# Fitting a minibinder to a RelE/ParE family toxin

This site on a type II toxin-antitoxin system RelE/ParE family toxin mixes small and greasy side chains with charged ones, mostly acidic, along a helical surface beside a strand. A binder has to cover the nonpolar parts without stripping water from charges it cannot pair. Ours is a 79-residue minibinder. All structures and outcomes here are computed predictions, untested by experiment.

Target sequence: MNYSIEYFHARIQTEIESWPDGILADYARILELLMEFGPNLRMPHSRAMGGGIFEVRPRGREGIGRAFYCYAMEQRIIILHAFIKKTQATPEQELKIARKRLKEVQNG

Starting binder: NLSIRELQRKILARLKEKYKDDPEVSRLLREFEALHERRYSRMSLNWFARFVKRLEKAERFSRVLEEFIRELREEERRR

Predicted structure:
Amino acid sequence: MNYSIEYFHARIQTEIESWPDGILADYARILELLMEFGPNLRMPHSRAMGGGIFEVRPRGREGIGRAFYCYAMEQRIIILHAFIKKTQATPEQELKIARKRLKEVQNG
Amino acid sequence: NLSIRELQRKILARLKEKYKDDPEVSRLLREFEALHERRYSRMSLNWFARFVKRLEKAERFSRVLEEFIRELREEERRR
């Protein structure tokens, strides 16, 4: 494994760990691929969202999780934001959160 | 990686709580957990994700559990 996973906030990890079992199991599978392949991981496993933000979409019976991440120095993958599409927030609102956090990663 | 193994353990813990009032399923889940812990490094995360997804679709949890327990025991014998 060449890459490490970090979370921008511990609450992001807690949110992901609350996901339904099937979505969470698929997330773990995708994380292993991310750690092994990093930027070489392509569609359908990972999607570029522009501006240095990427997305994975773990799937289960109850829906699809979405996790936005970026690459940082020293082969670090930082999970910026995660959610299951449920009701009120639009995908664009969720991406805006990830963009704000990416700027903090880049400035810090 | 510890965080990936911890996710699997969390899923198993949640399944055990969900079926705590079904003695047959509870016994099989504990058997599965013990085998999984002994053979963790041999199972792919792909296999574990399929296991969970099979359980989500199952009408008879015990039959799916018995199938996967059998697979784990067969892997043990091939050593």

Each mutant is compared with the parent, meaning the best design so far. Residues belong to the binder unless marked as the target's.

## Helix 1 and the target's helical face

R14E reverses a charge in helix 1, where R14 forms a salt bridge with target D21 and hydrogen bonds to the backbone of target E17 and W19. With this replacement, the binder is predicted to hold the target far less firmly. No reliable binding pose emerges, probably because glutamate cannot donate those bonds and repels the aspartate.

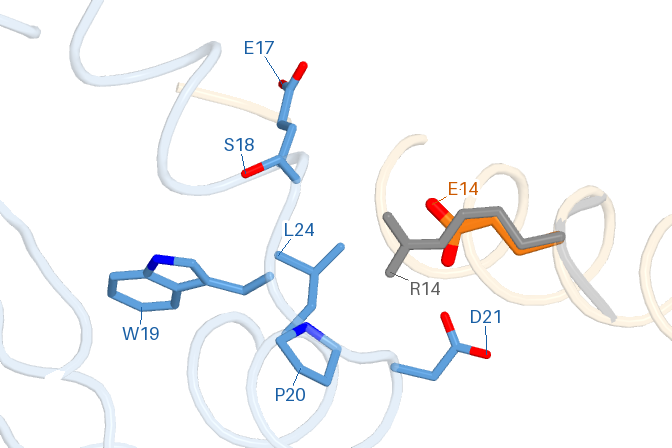
R14E laid onto the parent's pose, with the old side chain gray, the new one orange and target residues, including E17, W19 and D21, blue. Dashes in these pictures mark polar contacts in a single prediction; the text counts only contacts that most of the models share.

I11Y enlarges a helix 1 residue that rests against target D21, L24 and A25. With tyrosine in place, modelled engagement is far worse than the parent's. The binder's placement becomes uncertain, suggesting that the ring cannot fit where isoleucine does.

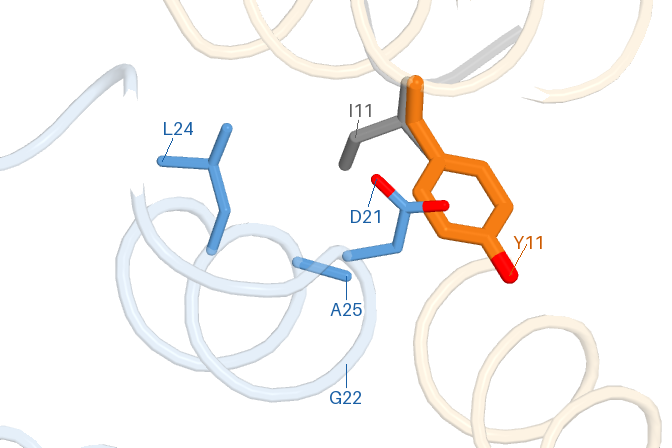
I11Y laid onto the parent's pose beside target D21, L24 and A25.

I4M alters the early part of helix 1, where I4 touches target A28, E32 and M35. Once methionine is in, the binder is expected to bind about as before. M4 keeps those neighbours and adds target L31, so this patch seems to accept either greasy shape. The parent keeps I4.

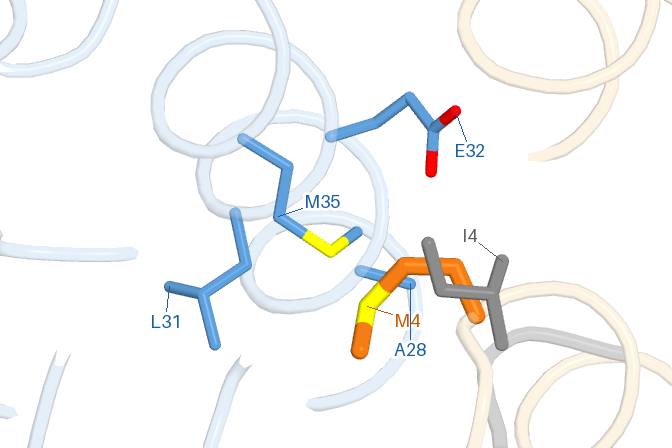
I4M among target A28, L31, E32 and M35.

## Around target A25, R29 and D21

F48D puts an acid in helix 3, where F48 leans on target A25. Against the parent, this mutant is computed to bind far more weakly. It has no dependable pose; a charge in place of a hydrophobic ring may disturb the binder's own packing as well as the interface.

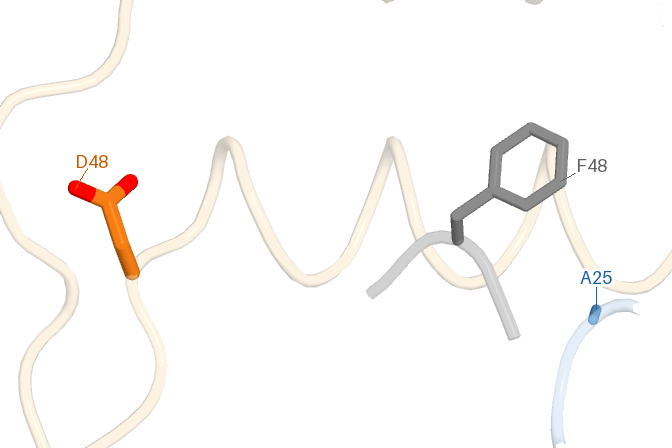
F48D overlaid on the parent's pose near target A25.

N46I replaces a helix 3 amide that lies against target R29. It is predicted to reduce affinity sharply. The complex cannot be modelled with confidence, perhaps because a branched, nonpolar side chain suits this charged neighbourhood poorly.

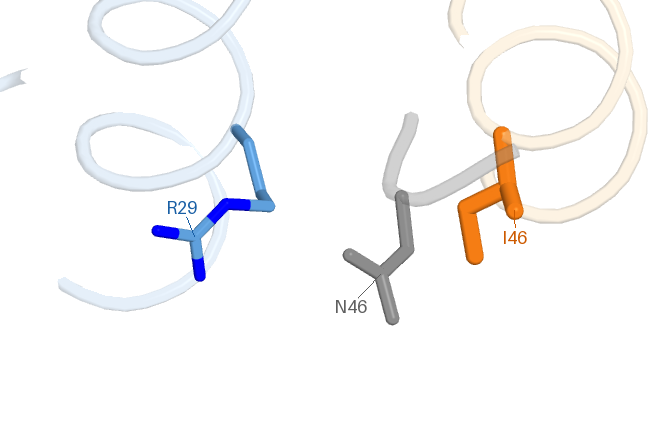
N46I overlaid on the parent's pose near target R29.

L15Y changes a helix 1 leucine that only grazes target D21. The prediction marks it as strongly affinity-reducing. No trustworthy pose remains, a result that so slight a contact does not explain.

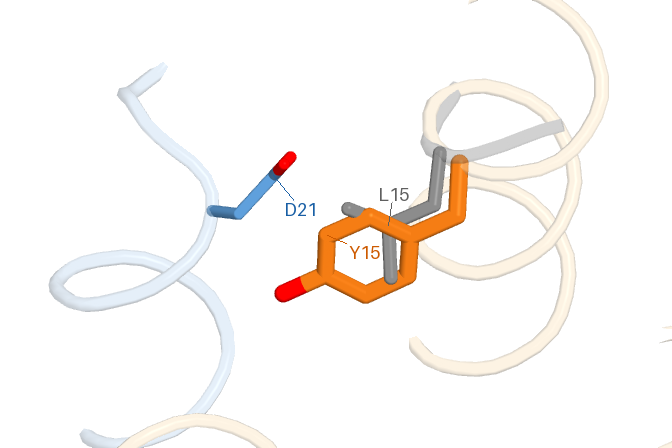
L15Y beside target D21.

## Helix 3 at target E32, and the binder's N-terminus

L45A trims a helix 3 leucine that contacts target E32. With alanine, the binder is predicted to hold the target far more firmly. A45 nestles against target R29 and E32, and its backbone hydrogen bonds to that glutamate, although F48 loses its packing against target A25, as does K53 against target D26. The small side chain plausibly lets the helix come closer here. This mutant becomes the parent.

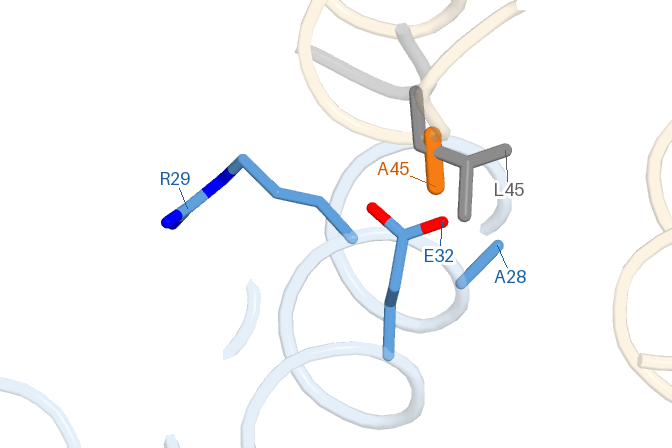
L45A with target A28, R29 and E32.

A45Y puts a ring in place of that alanine beside target R29 and E32. With it, modelled engagement is worse than the parent's. Y45 reaches target E32, L33 and F37 and hydrogen bonds to target E36, while I4 gains contact with target A28. The backbone bond is gone, however, and the new contacts apparently do not repay the loss of a close fit.

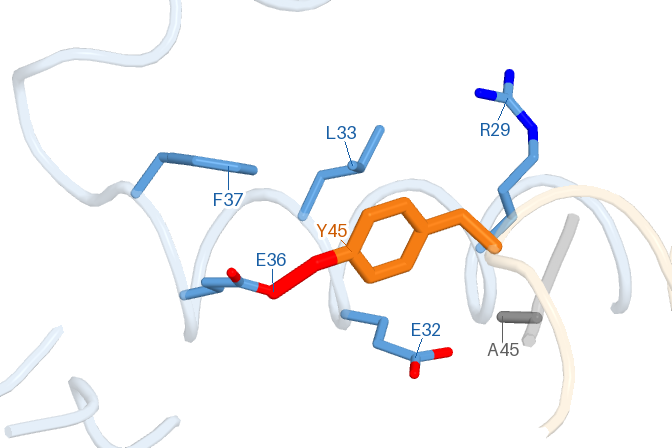
A45Y near target E32, L33, E36 and F37, with the parent laid onto the new pose.

N1Q lengthens the first residue, which just brushes target M35. After this replacement, predicted binding is about as before. Q1 only skims target I5 and E6, and L2 meets target Q13, contacts probably too light to matter. N1 stays.

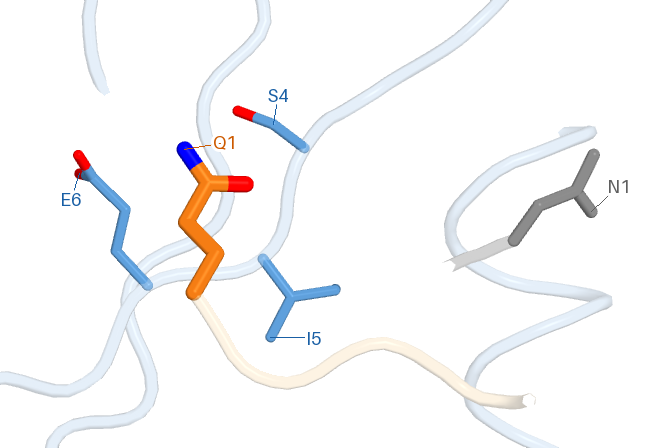
N1Q near target I5 and E6, with the parent laid onto the new pose.

A45N brings an amide to the alanine's place against target R29 and E32. Beside the parent, this mutant is computed to bind far more weakly. N45 retains only packing with target E32. Elsewhere, L2 takes over from L7 against target E17, and E56 gains a hydrogen bond to the backbone of target R61. Asparagine is smaller than tyrosine yet costs more, perhaps because it forfeits the backbone bond without adding nonpolar contact in return.

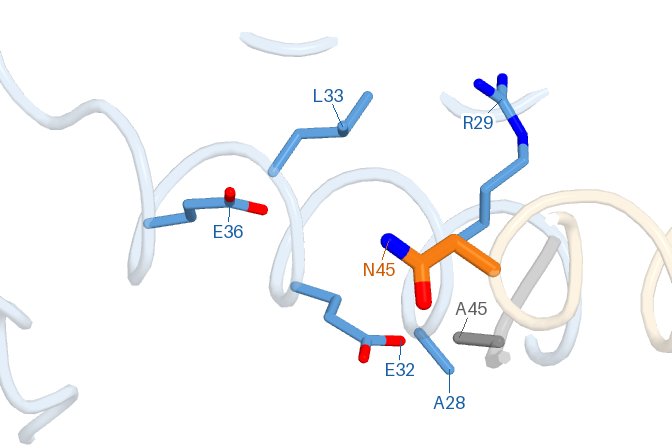
A45N with target R29, E32 and their neighbours.

## Helix 1 at target E17

L7W enlarges a helix 1 leucine lying against target E17, L24, Y27 and A28. It is predicted to leave affinity about level. W7 keeps these partners, adds target L31 and hydrogen bonds to target E17, while I4 and A45 gain target A28. Losses may offset this: I4 leaves target L31, and target E17 loses its packing with K10 and its backbone bond with R14. L7 is retained.

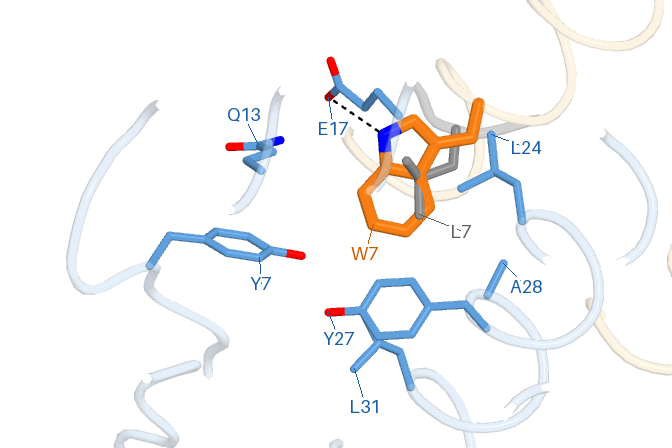
L7W among target E17, L24, Y27, A28 and L31.

R14Y removes the arginine that pairs with target D21 and bonds to the backbone of target E17 and W19. The computed verdict is strongly affinity-reducing. The binder finds no convincing placement. Since a neutral residue also fares badly, the loss of arginine's interactions probably matters even without charge repulsion.

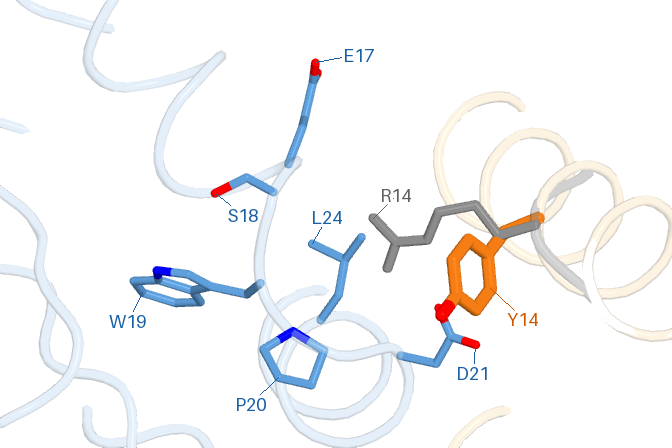
R14Y laid onto the parent's pose beside target E17, W19 and D21.

## The N-terminal loop

N1M makes the first residue, still in glancing contact with target M35, hydrophobic. With methionine, the binder is expected to hold the target about as firmly. M1 hardly reaches target S4 and I5, and K53 regains packing with target D26. The chain's tip may be too loose for its identity to count, and N1 remains.

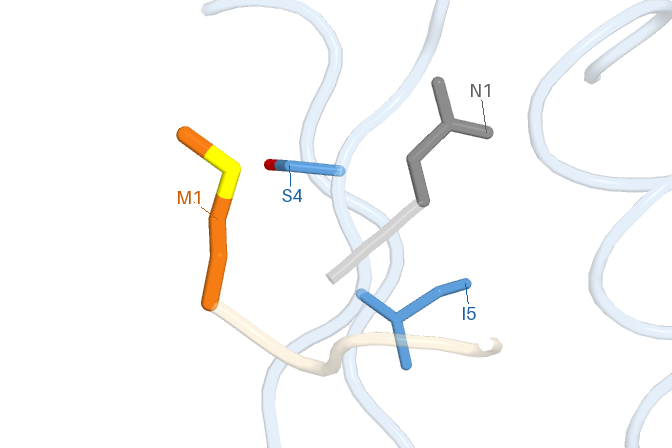
N1M near target S4 and I5, with the parent laid onto the new pose.

L2V shortens a loop residue that has no lasting contact with the target. With valine in place, the target is predicted to be engaged better than by the parent. V2 forms a backbone-to-backbone hydrogen bond with target I5 and tucks against target I5, Y7 and M35. Meanwhile I4 gains target A28 and L7 loses target L24. Valine branches near the backbone and favors extended conformations, which may help the loop pair with the target's strand. This mutant, carrying L45A too, becomes the parent.

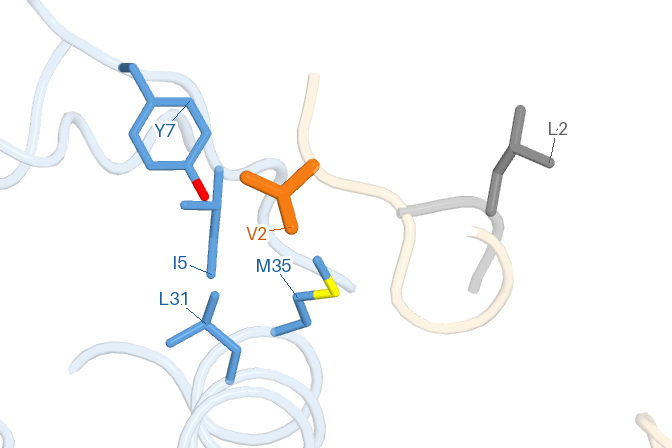
L2V with target I5, Y7, L31 and M35, the parent laid onto the new pose.

## The site's charged side chains

K10R exchanges bases in helix 1, where K10 lies along target E17 and forms a salt bridge with it. Once arginine is in, modelled binding is much as before. R10 makes the same contacts, and V2 picks up target L31. Either positive side chain seems to serve, and K10 stays.

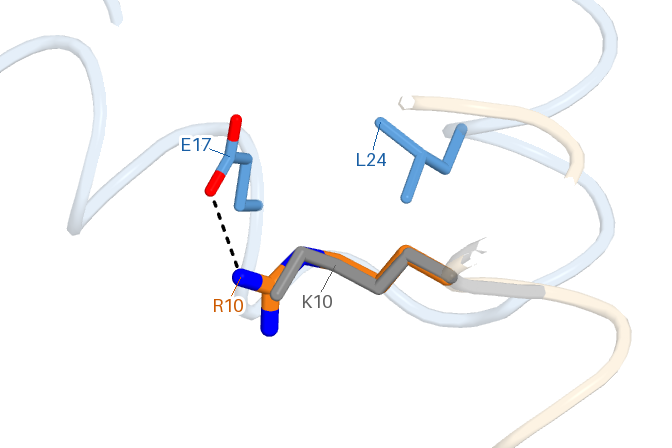
K10R beside target E17 and L24.

A45E places an acid where alanine meets target R29 and E32. Relative to the parent, the mutant is predicted to bind far more weakly. E45 makes no stable contact, probably because it is too long and is repelled by target E32. Packing shifts elsewhere: L7, L15 and F48 gain target L24, D21 and A25 respectively, while K10 and I11 lose theirs with target E17 and D21.

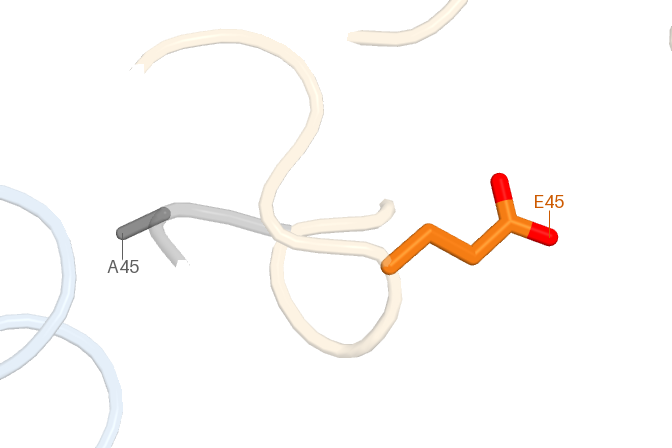
A45E with the parent laid onto the new pose and no target residue near enough to draw.

N46E puts the same acid one position along, where N46 touches target R29. It is predicted to roughly preserve affinity. E46 still rests against that arginine, without a salt bridge. Taken with N46I, this suggests that the position accepts polar side chains unbranched near the backbone. N46 is kept.

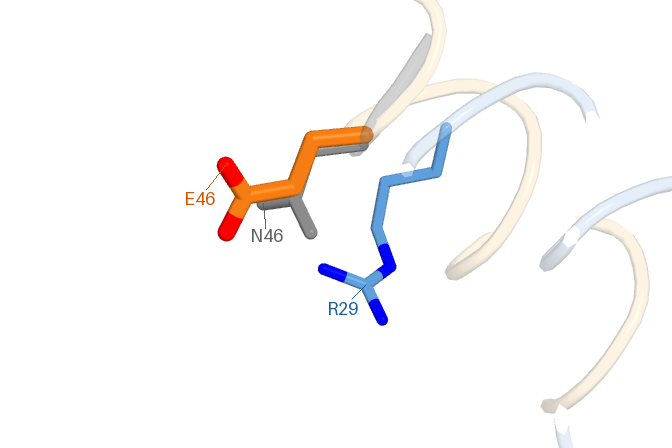
N46E beside target R29.

## The whole interface

The best design carries L45A and L2V and is predicted to bind far better than the start.

Final binder: NVSIRELQRKILARLKEKYKDDPEVSRLLREFEALHERRYSRMSANWFARFVKRLEKAERFSRVLEEFIRELREEERRR

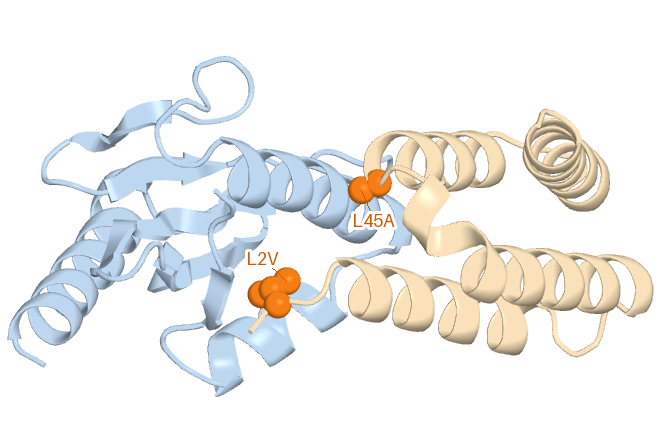
The final complex, with the target pale blue, the binder pale orange and the changed side chains, V2 and A45, as orange spheres.

The predictions favor a helix 1 that lays nonpolar side chains at positions 4, 7 and 11 across the target's helical face. Position 4 accepts methionine and position 7 tryptophan, without gain, whereas position 11 strongly prefers isoleucine to tyrosine. Beside them, the predictions favor arginine at 14 for target D21 and the nearby backbone, with lysine or arginine at 10 for target E17.

On helix 3, they favor alanine at 45, close against target R29 and E32, and a polar residue at 46. A49, V52 and E56 complete that face, though none is varied here. In the loop, valine at 2 pairs with the target's strand, while position 1 appears indifferent. The changes to avoid are larger or polar residues at 45, glutamate or tyrosine at 14, tyrosine at 11 or 15, isoleucine at 46 and aspartate at 48.